A nanobody against Desulfobulbus oligotrophicus glutaredoxin

The nanobody covered a largely hydrophobic surface on the C-terminal portion of Desulfobulbus oligotrophicus glutaredoxin, formed by a strand, a short helix and nearby loops. All structures and binding effects here, however plausible, were computed rather than measured.

Target sequence: MDAKKNTLAAEDAWNLLRTARQVLVARGKNFQVFAPQTDSKEDLLAKALGRTGNLRAPTIRINDEIWVGFSESLYARLPG

Starting nanobody: QVQLVESGGGLVQAGGSLRLSCAASGSTFSPNMYGWYRQAPGKQRELVAVIGDDGRAFYADSVEGRSTISSDNAKNTVYLQLSSLKPEDTAVYYCNALPPESPAGLVTPLYWGQGTQVTVSS

Here is the predicted structure of the unmutated complex.
């Protein structure tokens, strides 16, 4: 049972995600926007963590946003 | 300052293949992610593929099954192999790179190349 490992991964993920102004989490071909300062920690982690309890790949930071997971619409947003 | 230079574009017949390259200039550049994008005349820039530093690749639907992104860290180079090319793949192809997590902050520079033209004739 990986419950203890998943708990540590969830806390590490939260400590990273809460540093961003917004977290954009891939969902199918689209994405959902979270504000870690006001939205539920539980709801955000439920969407952002994968089956292993780690942040879904890929995870990157761009400016004041963190992007979790891959979707075509999310990666179409790149600035420049 | 890091510069990305794309190469490998050109004119190719439909059904053909091309390998695009993107070389990073800079002695200690090791990005968290490379990407390939393309822009056809009169259209918005669109995603083609991205590859993370763990080697995982992700593709836009329009090229899945017809493209392979890969990287060679020793050469600071990312590649895009295109096959079964169609006239609608005609575009300027751009690579980008996201710097290592250590420099990541609220204002994180995203590096872009100048582009390489791919033209697919029918």
């Amino acid at each position: 049972m990986d419950a203890k490992k998943n708990t540590l991964a969830a806390e590490d993920a939260w400590n990273l995600l809460r540093t961003a102004r917004q977290v954009l989490v891939a969902r199918g071909k689209n994405f959902q926007v979270f504000a870690p300062q006001t939205d539920s920690k539980e709801d955000l982690l439920a969407k952002a963590l994968g089956r292993t309890g780690n942040l879904r790949a890929p995870t990157i930071r761009i400016n004041d946003e963190i992007w979790v997971g891959f979707s075509e619409s999310l990666y179409a947003r790149l600035p420049g | 300052q890091v510069q990305l230079v794309e190469s490998g574009g050109g004119l190719v017949q439909a059904g053909g293949s091309l390998r695009l390259s993107c070389a990073a200039s800079g002695s200690t550049f090791s990005p968290n992610m490379y990407g390939w994008y393309r822009q056809a005349p009169g259209k918005q820039r669109e995603l083609v593929a991205v590859i993370g530093d763990d080697g995982r690749a992700f593709y836009a639907d329009s090229v899945e099954g017809r493209s392979t992104i890969s990287s060679d860290n020793a050469k600071n180079t990312v590649y895009l192999q295109l096959s079964s090319l169609k006239p609608e793949d005609t575009a300027v192809y751009y690579c980008n790179a996201l710097p290592p997590e250590s420099p990541a902050g609220l204002v994180t520079p995203l590096y872009w190349g100048q582009g390489t033209q791919v033209t697919v004739s029918s």

Numbering runs sequentially along each chain, without an antibody scheme. At the start, binder L47, V50 and F58 lay against target F70, while binder L98 met target I60 and I62. Binder Y37, R45 and W112 hydrogen-bonded to the target backbone at Y75 and L78 to G80, and binder D61 formed a salt bridge with target K29. Every change below was made in the binder.

Trial 1. The bottom line on R56L+N96R+L98I was poorer predicted binding. In CDR2, L56 only grazed target A57, where arginine had rested. In CDR3, R96 brushed target L78 and P79, and I98 kept target I60 but lost I62. Binder R45 and W112 also lost hydrogen bonds to the target's tail. No single change could be blamed.

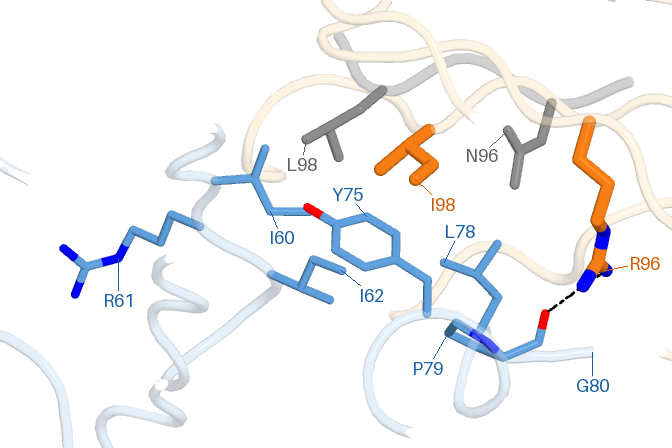
L98I and N96R near target I60, I62, L78 and P79, with old side chains gray, new ones orange and target residues blue. Dashes in these pictures mark polar contacts in a single prediction; some don't hold up in repeat predictions, and the text doesn't count them.

Trial 2. The F58W variant was predicted to perform worse than the running best, still the starting design. The larger CDR2 ring met target P58 and F70 as phenylalanine had, but binder R56 lost target A57. The extra bulk may have displaced this neighbor without gaining anything.

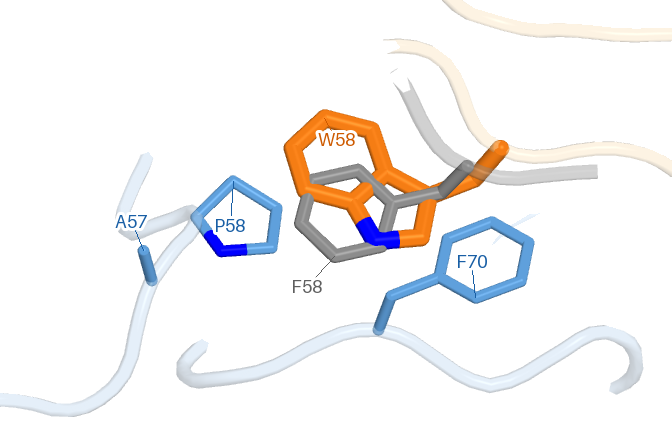
F58W beside target A57, P58 and F70.

Trial 3. Upon L106F, the complex was predicted to form about as readily. Neither side chain at this CDR3 position held a steady target contact, which probably explained the indifference. The change was dropped.

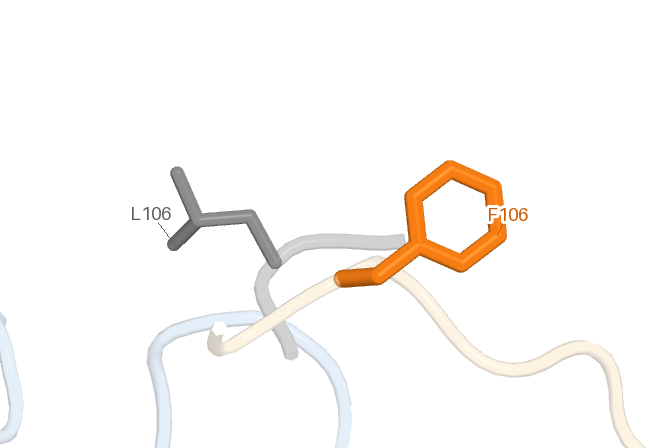
L106F, with the old binder laid onto the new pose and no target residue close enough to draw.

Trial 4. The computed effect of L110K on binding was unfavorable. Leucine in CDR3 had rested on target L78 and P79, whereas lysine kept only P79. Binder R45 lost its hydrogen bond to target G80, and binder R56 left target A57. A charged side chain seemed a poor partner for this nonpolar patch.

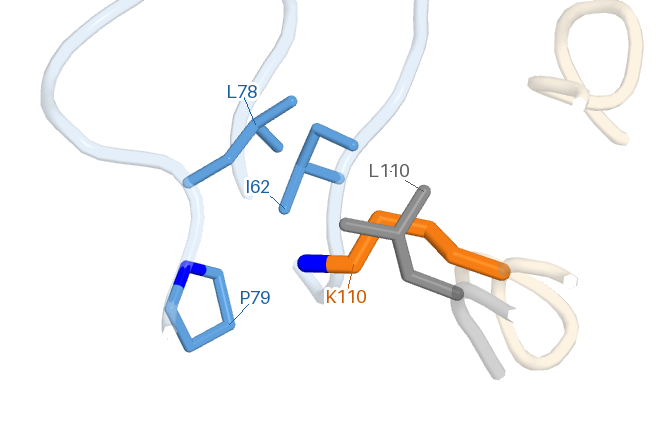
L110K near target I62, L78 and P79.

Trial 5. For M33D+F58Y+L106P, the result was much poorer predicted binding, with no reliable docked arrangement. M33 in CDR1 had touched target P58, I60 and Y75, a hydrophobic setting where aspartate would be costly to bury. However, the hydroxyl added at 58 or the proline in CDR3 could also have contributed.

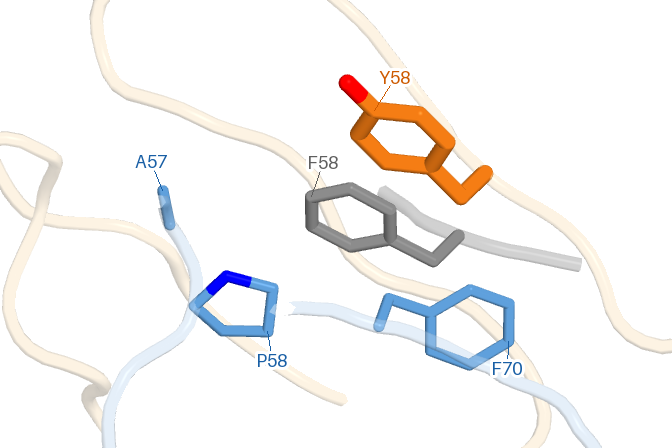
F58Y with target A57, P58 and F70.

Trial 6. Against the target, Y59P+N96V+L106K was predicted to perform far worse than the running best, and its placement was uncertain. Binder Y59 had only skimmed target F70, N96 had skimmed target L78, and L106 had no steady partner. Proline might have distorted the CDR2 strand, but the changes were not separated.

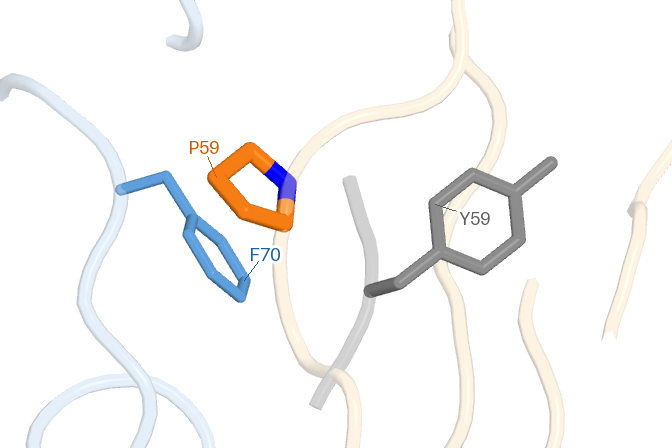
Y59P near target F70, with the variant laid onto the earlier design's pose.

Trial 7. With N96D alone, the complex was predicted to form far less readily, and no dependable pose emerged. Asparagine's faint contact with target L78 did not explain so large a loss. Since aspartate is nearly the same shape, a negative charge beside the hydrophobic interface was a plausible cause.

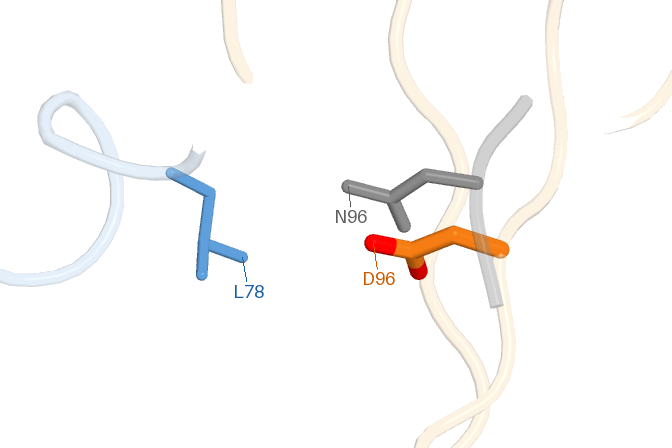
N96D next to target L78.

Trial 8. The modelled effect of L110V was favorable, and this variant became the running best. Valine retained leucine's contacts with target L78 and P79, and binder L98 now reached L78 too. Unlike lysine, valine kept the site nonpolar, and its smaller size may have let the surfaces settle closer.

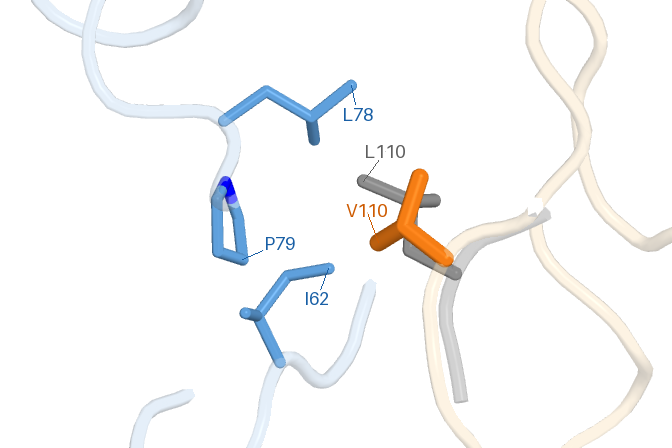
L110V near target I62, L78 and P79.

Trial 9. F58V, made on the new running best, gave much poorer predicted binding and no trustworthy pose. Phenylalanine had spanned target P58 and F70. Valine was probably too short to cover them, although trial 2 had shown that more bulk was not sufficient either.

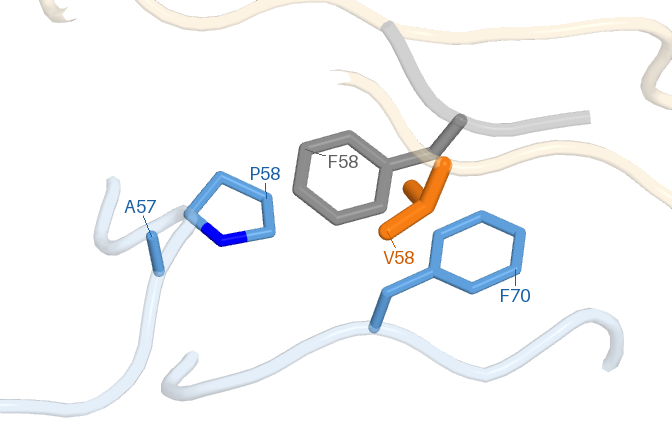
F58V beside target A57, P58 and F70.

Trial 10. The L106V variant performed on par with the running best in the predictions and was not kept. Like leucine and phenylalanine, valine found no lasting target partner here.

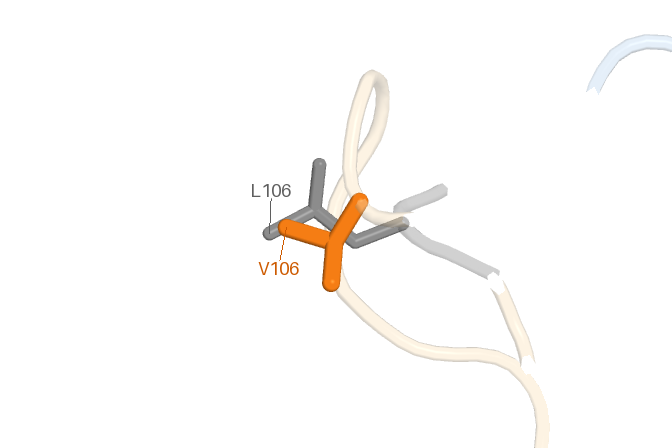
L106V, with no target residue close enough to draw.

Trial 11. Upon Y59L, the complex was expected to form less readily. Leucine grazed target F70 much as tyrosine had. In CDR3, binder V107 lost target N63, while binder T108 gained a backbone hydrogen bond to it. These shifts did not clearly explain the decline.

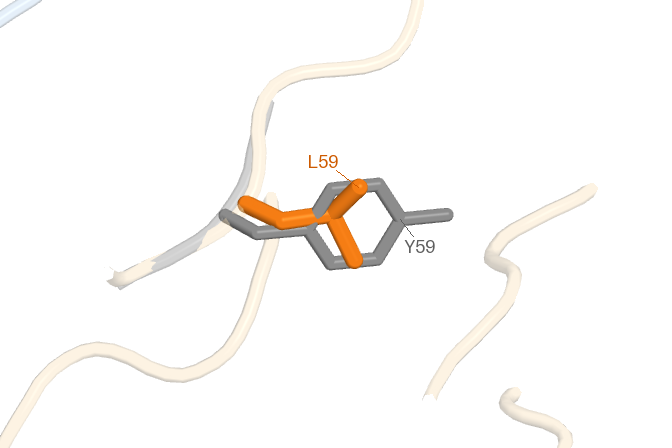
Y59L, with no target residue near enough to show.

Trial 12. The predicted effect of Y59V was strongly unfavorable. Valine lost even the light touch on target F70, though that seemed too little to account for the result. Together with trial 11, this suggested that tyrosine supported the binder's own structure around CDR2.

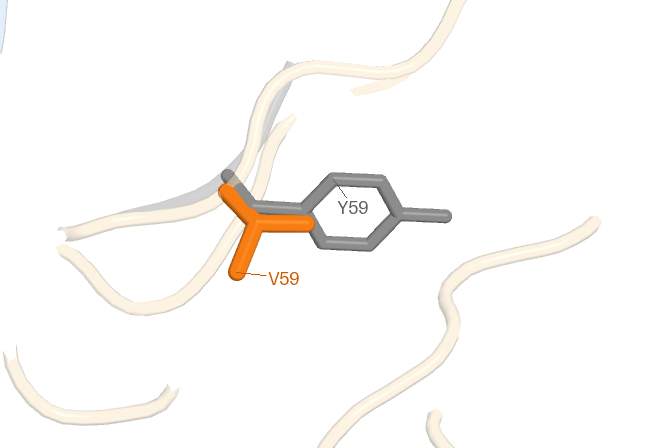
Y59V, with no target residue within drawing range.

Trial 13. The bottom line on F58L+N96D+V110L was far poorer predicted binding, without a credible pose. The variant removed the ring facing target P58 and F70, placed a charge near target L78 and reversed trial 8. N96D had been very damaging alone, so little could be concluded about F58L.

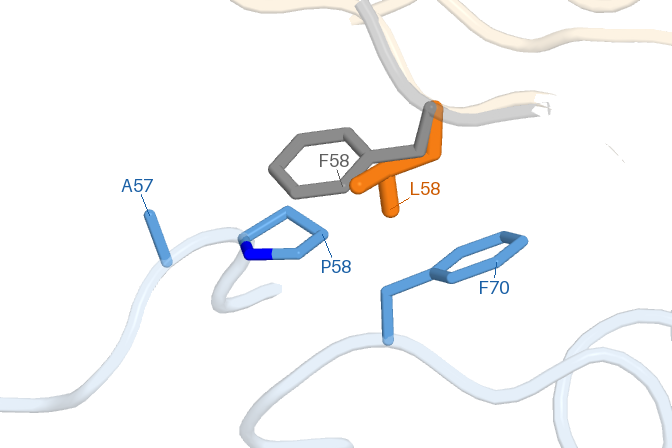
F58L near target A57, P58 and F70, with the variant laid onto the earlier design's pose.

Trial 14. G52F+F58W+V107I was predicted to outperform the running best, and all three changes were carried forward. In CDR2, F52 reached target F70, which glycine had not steadily touched, and W58 met F70 and E72 instead of P58 and F70. In CDR3, I107 kept target R61 but gave up I62 and N63.

The surroundings shifted too. Binder T108 gained target I60 and a backbone hydrogen bond with R61, and binder L98 gained target Y75. Binder M33 lost target P58 and I60, and binder L47 lost target E72. Aromatic enclosure of F70 may have helped, but no change could be credited alone. Tryptophan, unfavorable by itself in trial 2, was at least tolerated in this company.

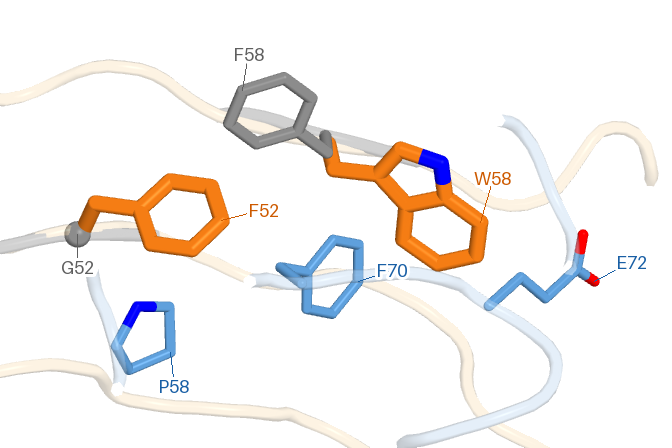
F58W and G52F around target P58, F70 and E72, with the old binder laid onto the new pose.

Trial 15. Upon P109D, the complex was predicted to form more readily, making this the running best. Proline had made no steady contact, and aspartate only brushed target I60. Elsewhere, binder L106 gained target L16, binder M33 gained target F70 and binder L47 gained target Y75, while binder T108 lost its hold on target I60 and R61. Removing proline's backbone constraint may have let CDR3 reseat itself; nothing pointed to a charge pairing.

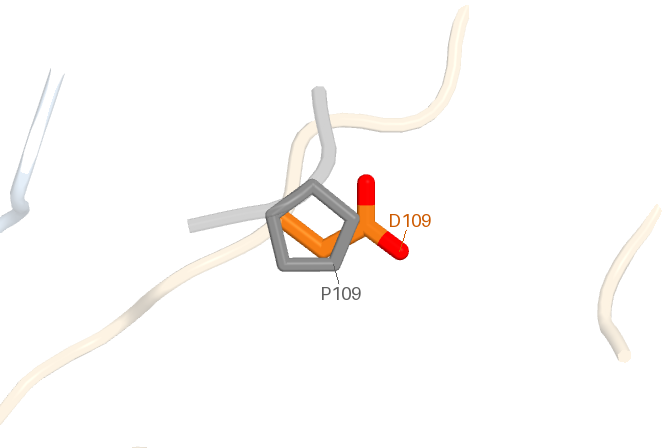
P109D, with no target residue close enough to draw.

Trial 16. The computed effect of L106V was essentially null, and leucine stayed. Unlike in trial 10, L106 now lay against target L16, T59, I60, R61 and I66. Valine kept all but I66, which suggested that this farthest reach added little.

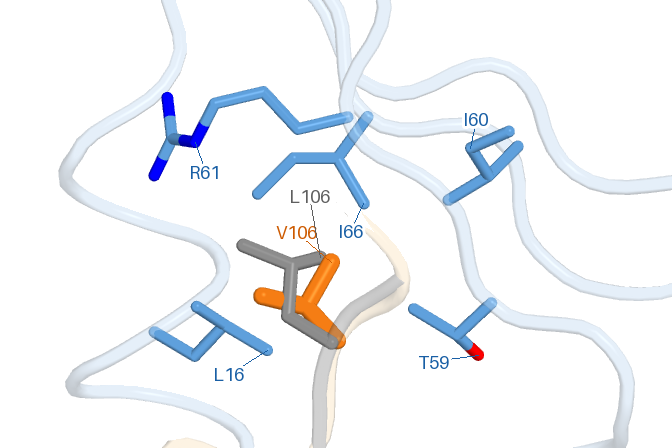
L106V among target L16, T59, I60, R61 and I66.

The best design overall came from trial 15 and carried G52F+F58W+V107I+P109D+L110V. Its predicted binding was far better than that of the start, and its interface was modelled with confidence.

Final nanobody: QVQLVESGGGLVQAGGSLRLSCAASGSTFSPNMYGWYRQAPGKQRELVAVIFDDGRAWYADSVEGRSTISSDNAKNTVYLQLSSLKPEDTAVYYCNALPPESPAGLITDVYWGQGTQVTVSS

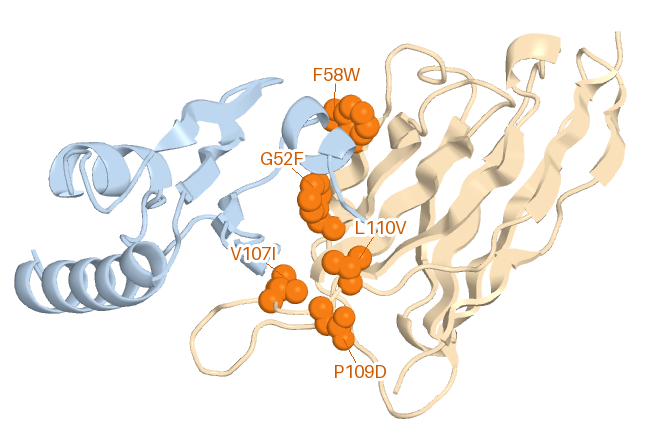
The final complex, with the target pale blue, the binder pale orange and side chains that differ from the start as orange spheres.

The predictions favored a binder that surrounded target F70 and Y75 with nonpolar side chains: aromatic F52 and W58 on F70, joined by M33, L47 and V50, with L98 spanning target P58, I60 and Y75. They favored a small hydrophobic residue at binder 110 against target L78. Along the target strand, binder I107 made backbone hydrogen bonds with T59 and R61, beside a position 106 that accepted leucine or valine. The final model also kept the framework hydrogen bonds from Y37, R45 and W112 and the salt bridge from D61 to target K29, though none of these residues was varied.

The predictions argued against aspartate at binder 96, lysine at 110, valine at 58, tryptophan at 58 as a lone change, and trading Y59 for an aliphatic residue. At 109, they preferred aspartate to proline, probably for the freedom it gave the loop.